The target was a bacterial serine acetyltransferase.

Target sequence: MNKGSFVGLNSEIKGVPCFPHGVQGIFISNSAVIGKDAVIFQHVTIGSNTLPDSKHPGSPVIGDHVYIGAGAKIIGGITIGDYCRIGANAVVYEDMPPHSVAVCASTRIVQKANLDNTYRTTLGGKGYYFQDGKLHPGTPPEKE

Starting minibinder: QVFSKEALSSLEFALYLFRRVLRRIKKGDNSKKVKKRLRQAKKFLKEVAKQMKEEYKEYLKSQ

Modelled complex:
């Protein structure tokens, strides 16, 4: 049930959050603070920075009415103001003023002619490749 | 169908907090932090129960 989730005992959560897709993969560090009316999607990390020489050591302090998209990482002794929105998979390690939006940079799409996406693995010391819905022993045939 | 997935997930979170507290108590941990977490879990359960009561009332109206 909660094997992929963790909530630190010393964290302060000021109201029950809304978890639109359950609590799977949610990590809340031991000194994090989360304000009222938080919305927290799956696989969110609210994590500490334990390196004393880092810019923001410690755990995040998150205000009220913050919306945290799936897979977002909020890291370190930073402050997230009230009414912030954090986009999916955004990595936030600086303070956010209230009423701010953090999003990932746009995906850079690069076209390449000769990609080999064949999955390869080892079983019992022998190589295998995935094709046509199954694992085959050996190496993939060369494309024509 | 009767209850929103959001209310059920919030309920799961409250129950998780109780489970953590129980584990600590079984190990003899009676610290202020454990007691504070117990009060928090109780508060969250009350909040979720209130939401679920409202959802049940709305479900009955739609029957």
């Amino acid at each position: 049930m909660n094997k992929g989730s963790f909530v630190g005992l010393n964290s302060e959560i000021k109201g029950v959050p809304c978890f639109p897709h359950g609590v799977q993969g949610i990590f809340i560090s031991n000194s994090a603070v989360i304000g009222k009316d938080a919305v927290i999607f799956q696989h969110v990390t609210i994590g500490s920075n334990t390196l004393p020489d880092s810019k923001h050591p410690g755990s995040p302090v998150i205000g009220d009415h913050v919306y945290i998209g799936a897979g977002a990482k909020i890291i370190g002794g930073i402050t997230i103001g009230d009414y912030c929105r954090i986009g999916a998979n955004a990595v936030v390690y600086e303070d956010m003023p209230p009423h701010s939006v953090a999003v990932c940079a746009s995906t850079r799409i690069v076209q390449k002619a000769n990609l080999d996406n064949t999955y390869r693995t080892t079983l019992g010391g022998k190589g295998y490749y995935f094709q046509d819905g199954k694992l085959h022993p050996g190496t993939p045939p060369e494309k024509e | 169908q009767v209850f929103s997935k959001e209310a059920l997930s919030s309920l799961e979170f409250a129950l998780y907090l109780f489970r953590r507290v129980l584990r600590r108590i079984k190990k003899g941990d009676n610290s202020k932090k454990v007691k504070k977490r117990l009060r928090q879990a109780k508060k969250f359960l009350k909040e979720v129960a209130k939401q679920m009561k409202e959802e049940y009332k709305e479900y009955l109206k739609s029957q």

All structures and outcomes below came from computed predictions of the interface, not from measurements of binding.

The first mutant, F44Y/E47R, altered the binder's second helix, where Phe44 lay against target Ile13, Gly15 and Val16, and Glu47 touched Val16 and hydrogen-bonded to its backbone. It was predicted to bind far worse and could not be placed reliably. The added hydroxyl or the reversed charge may have suited this largely nonpolar stretch poorly.

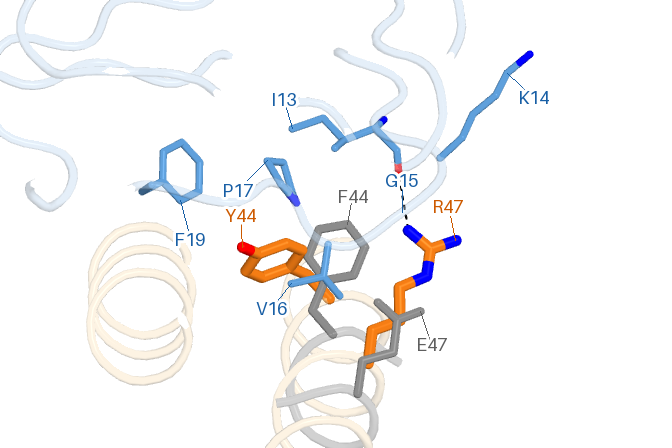
F44Y/E47R near target Ile13 to Pro17, with old side chains gray, new ones orange and target residues blue. In every panel, a dashed line is a polar contact in that particular model; some don't hold up in repeat predictions, and the text doesn't count them.

F13V/Y16I changed the first helix. Phe13 sat among target Val7, Ile13, Pro17, Phe19 and Val23, while Tyr16 contacted Val7 and its backbone. The predicted loss was large, with no dependable binding mode. Smaller, branched side chains probably could not cover the same hydrophobic surface.

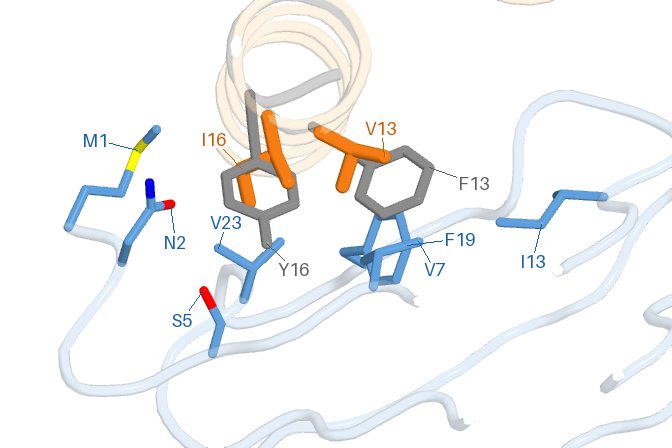
F13V/Y16I with target Val7, Ile13, Phe19 and Val23.

In K33V/Q40M, the second helix gave up a lysine resting on target Leu9 and Asn10 and a glutamine bonded to the Ile13 backbone. This mutant was a better predicted binder and became the current lead. Val33 kept the lysine's partners, Met40 packed against target Glu12 and Ile13, and binder Phe13 and Tyr16 reached target Met1. Added nonpolar contact apparently outweighed the lost hydrogen bond.

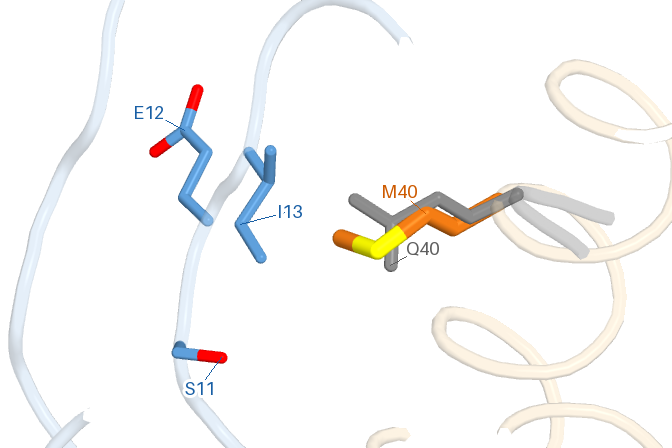
Q40M beside target Ser11, Glu12 and Ile13.

V2P/S9A replaced Val2, a loop residue without persistent target contacts, and Ser9, which touched target Phe19 and bonded to its backbone. The pair was predicted to be neutral and was not retained. Pro2 remained unengaged and Ala9 only grazed target Phe19, Gly22 and Val23, suggesting that the serine hydroxyl contributed little.

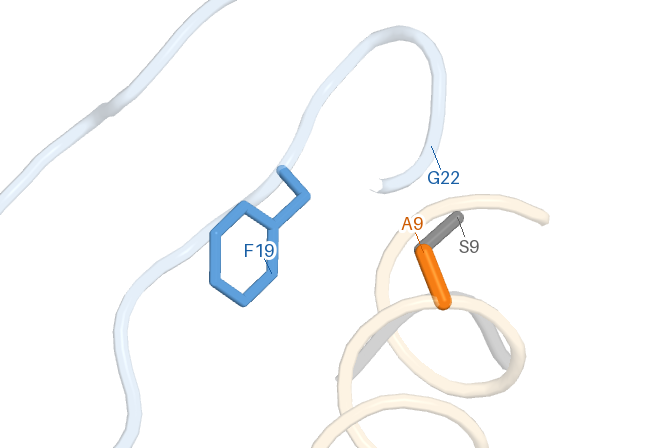
S9A beside target Phe19 and Gly22.

S10W/R37F put aromatic rings in place of two hydrogen-bonding residues. Ser10 had bonded to the target's Pro17 backbone, and Arg37 to the backbone of Gly8, Leu9 and Ser11 and to the Ser11 side chain. The mutant was far inferior by the score, and its position was uncertain. Either ring may have been too bulky so close to the target's main chain.

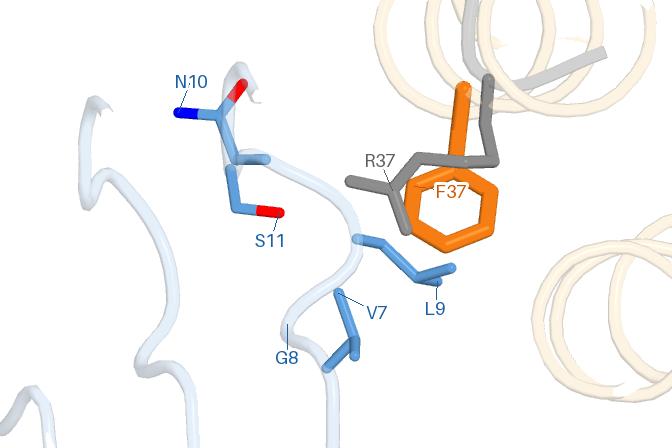
R37F with target Val7 to Ser11.

E6D/E12D shortened two first-helix glutamates, which lay against target Cys18 and Val23, respectively. A predicted loss followed. Asp6 only brushed Cys18 and Phe19, Asp12 shifted to target Met1, and binder Ser10 lost its bond to Pro17. With charge unchanged, shorter reach or aspartate's lower helix propensity was a plausible cause.

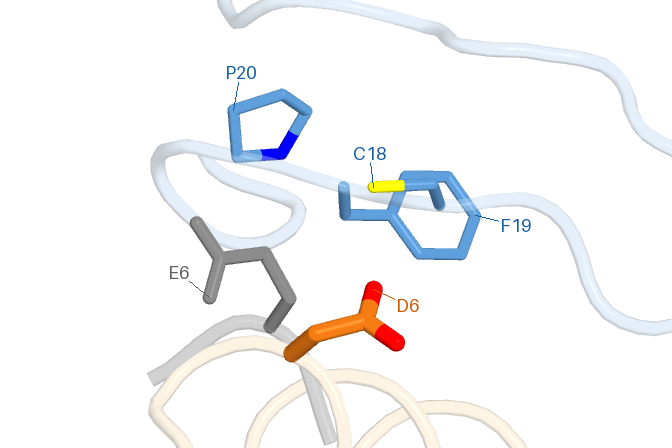
E6D near target Cys18, Phe19 and Pro20.

K5P/M40L exchanged Lys5, in light contact with target Pro20 and His21, and Met40, which spanned target Glu12 and Ile13. The result was a poorer predicted binder. Pro5 made no lasting contact and Leu40 held only Ile13. Methionine's longer, flexible chain may have fitted better, although the proline could equally have been responsible.

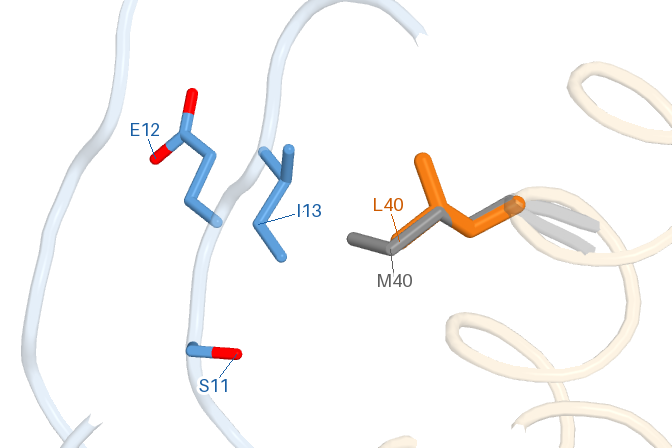
M40L beside target Ser11, Glu12 and Ile13.

F13D/M40F changed both Phe13, in the hydrophobic patch around target Val7 and Phe19, and Met40, beside target Glu12 and Ile13. It was predicted to be strongly deleterious, and no credible complex emerged. Burying a carboxylate among nonpolar residues was the likeliest penalty, leaving the effect of Phe40 unknown.

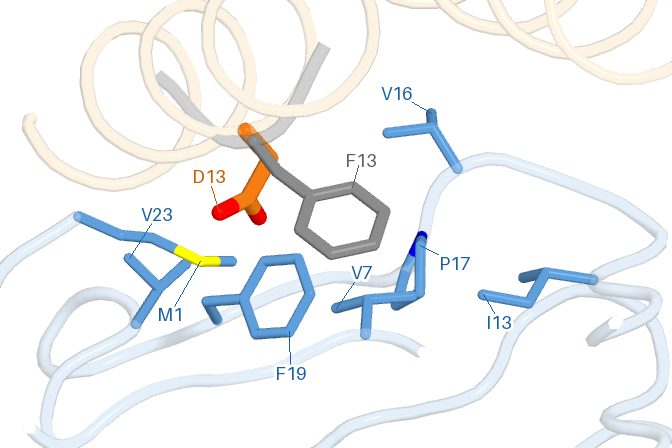
F13D, laid onto the earlier design's pose, with target Val7, Ile13, Pro17, Phe19 and Val23.

E6F/R37L substituted hydrophobic residues for Glu6, on target Cys18, and Arg37, bonded to the loop from target Gly8 to Ser11. This mutant was predicted to bind worse. Phe6 still met Cys18, but Leu37 scarcely reached Leu9, and binder Ser9, Ser10 and Val48 all lost contacts. Changes in both helices suggested that the binder sat less snugly overall.

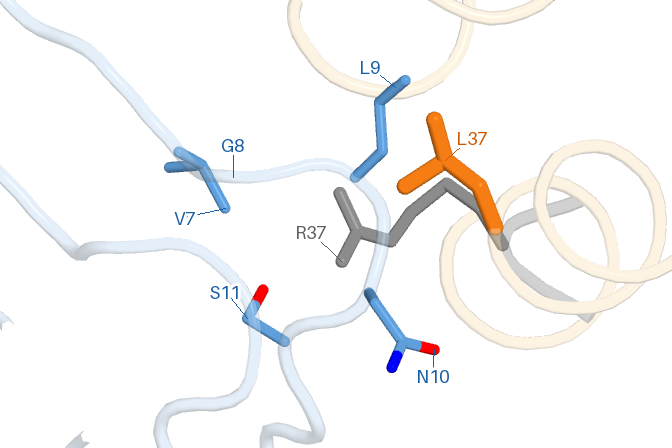
R37L with target Val7 to Ser11.

E6P/Y16M again removed Glu6 from target Cys18, along with Tyr16, which lay against target Met1 and Val7. The predicted gain made this the current lead. Pro6 packed against target Pro20, whereas Met16 only skimmed Ser5 and Val7. Binder Lys5 now met target His21, and Arg20 bonded to the Ser5 backbone. Proline is often tolerated in a helix's first turn and may have steadied this end, though its share of the gain was not separable.

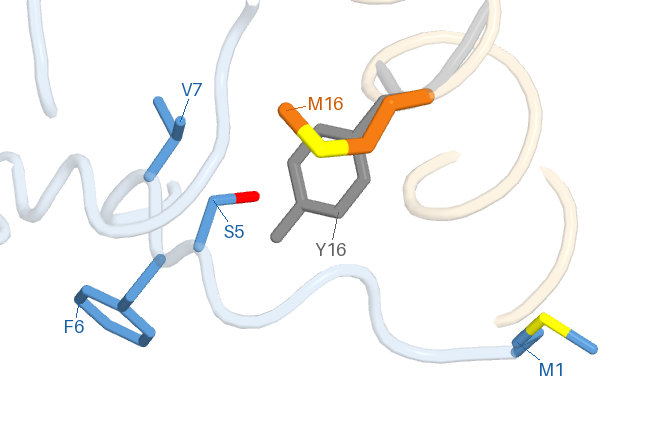
Y16M near target Met1, Ser5, Phe6 and Val7.

K36V/R37A replaced Lys36, marginally in contact with target Glu12, and Arg37, with its hydrogen bonds to target Gly8, Leu9 and Ser11. The score was essentially unchanged, and the current lead stood. Val36 had no regular partner, but Ala37 packed on Leu9, binder Phe13 reached target Ile28, and Met16 settled against Ser5 and Val7. The arginine's bonds thus appeared dispensable here, perhaps offset by closer packing.

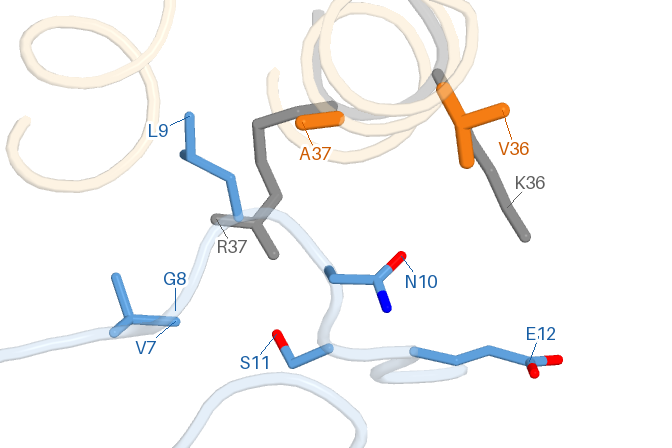
K36V/R37A with target Val7 to Glu12.

F13Q/R24T took Phe13 from its hydrophobic patch and shortened Arg24, which rested on target Leu9 further along the first helix. A large predicted loss resulted, without a trustworthy pose. Even an uncharged polar side chain seemed a poor substitute for the ring, although Thr24 may have contributed.

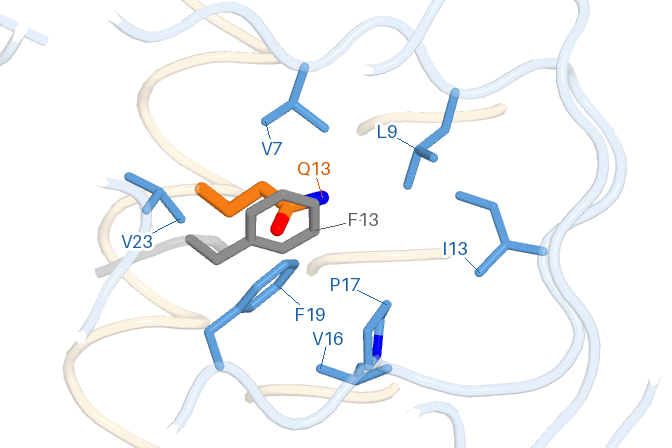
F13Q among target Val7, Ile13, Pro17, Phe19 and Val23.

P6I/F44L varied Pro6, against target Pro20, and Phe44, against target Ile13, Gly15 and Val16. It was predicted to bind about as well as the current lead and was not carried forward. Ile6 touched both Cys18 and Pro20, while Leu44 kept Ile13 and Gly15 but lost Val16. Both sites apparently accepted other nonpolar side chains, unless opposing effects cancelled.

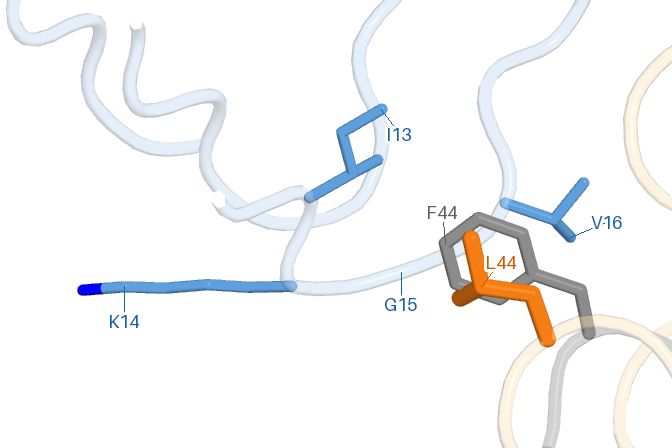
F44L beside target Ile13 to Val16.

F13W/R37I enlarged the ring lying between target Val7 and Phe19 and replaced the arginine at the Gly8 to Ser11 loop. The mutant was a far poorer predicted binder, with no well-defined placement. Since alanine had been tolerated at position 37, an oversized indole was a reasonable suspect, but branched Ile37 could also have fitted badly.

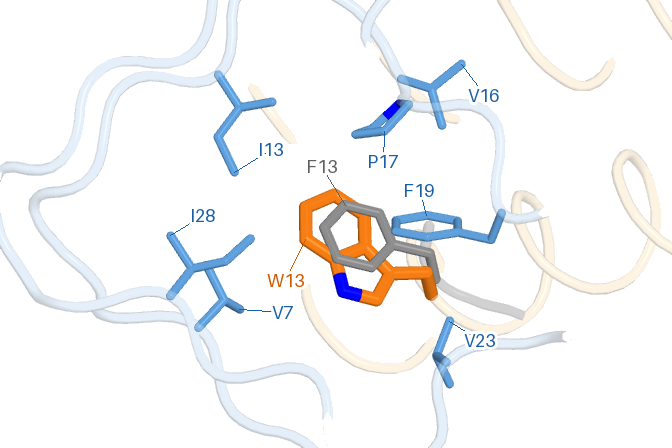
F13W among target Val7, Ile13, Phe19, Val23 and Ile28.

S9A/R20Q altered Ser9, which touched target Phe19 and Gly22 and bonded to the Gly22 backbone, and Arg20, then bonded to the target's Ser5 backbone. It was superior by the score and became the current lead. Ala9 retained the packing, Gln20 bonded to the Val7 backbone and lay against Leu9, and binder Met16 reached target Val23. The earlier neutral result with S9A pointed toward the glutamine, although the background and accompanying mutation differed.

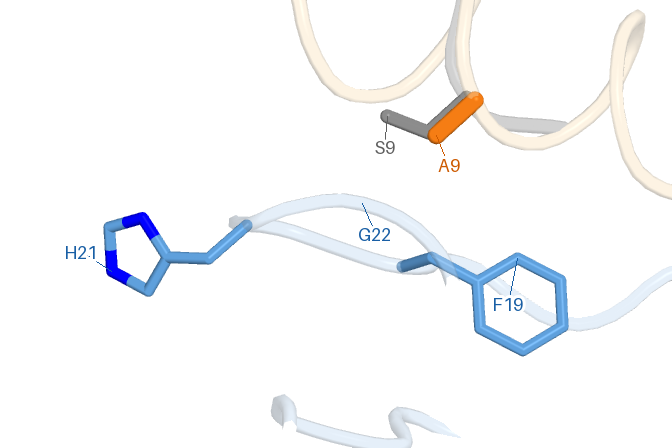
S9A beside target Phe19, His21 and Gly22.

F13Q/R37H replaced Phe13, whose patch now included target Ile28, and Arg37, still bonded to target Gly8, Leu9 and Ser11. The combination was predicted to be severely deleterious and gave no convincing complex. As with the other Phe13 mutants, disruption of the hydrophobic center was the simplest explanation.

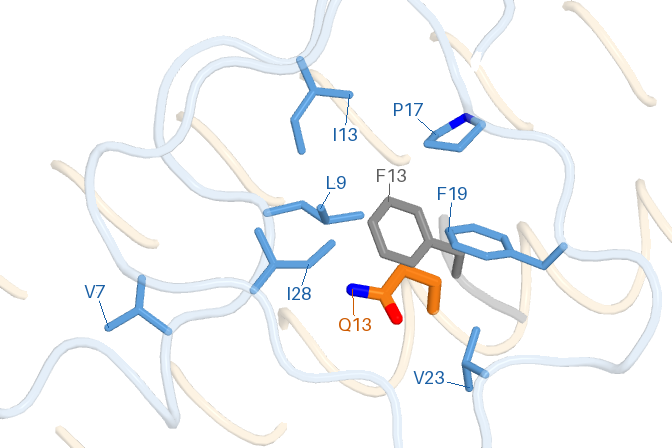
F13Q among target Val7, Ile13, Phe19, Val23 and Ile28.

The best design overall carried E6P/S9A/Y16M/R20Q/K33V/Q40M. It was a far better predicted binder than the starting design, with a confidently modelled interface.

Final sequence: QVFSKPALASLEFALMLFRQVLRRIKKGDNSKVVKKRLRMAKKFLKEVAKQMKEEYKEYLKSQ

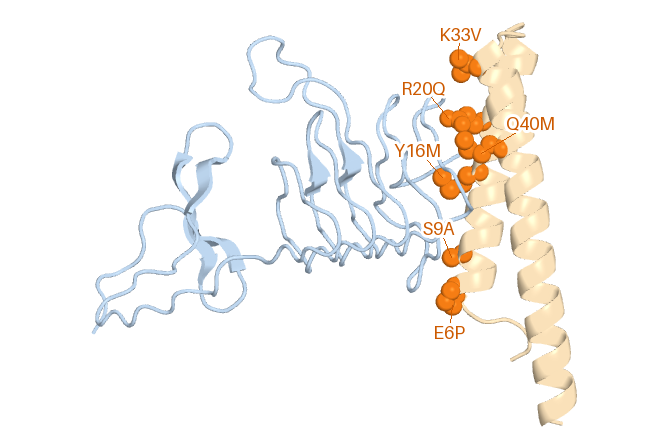
The final complex, with the target pale blue, the binder pale orange and side chains differing from the start as orange spheres.

Against these target loops, the predictions favored phenylalanine at binder position 13, covering target Val7, Ile13, Pro17, Phe19, Val23 and Ile28. Every mutant that replaced it fared far worse, although each carried a second mutation. Around it, they favored nonpolar side chains: proline or isoleucine at 6 near target Pro20, alanine at 9 on Phe19, methionine at 16 on Val23, valine at 33 on Leu9, and methionine at 40 with phenylalanine or leucine at 44 on Ile13.

Binder Ser10, Gln20, Arg37, Lys43 and Glu47 supplied hydrogen bonds to the target backbone, and Lys36 formed a salt bridge with target Glu12, although positions 36 and 37 together tolerated small nonpolar residues. Because mutations came in pairs, the cautions applied to combinations. The predictions disfavored those placing larger hydrophobic residues at 37, tryptophan at 10, aspartates at 6 and 12, proline at 5 with leucine at 40, or tyrosine at 44 with arginine at 47.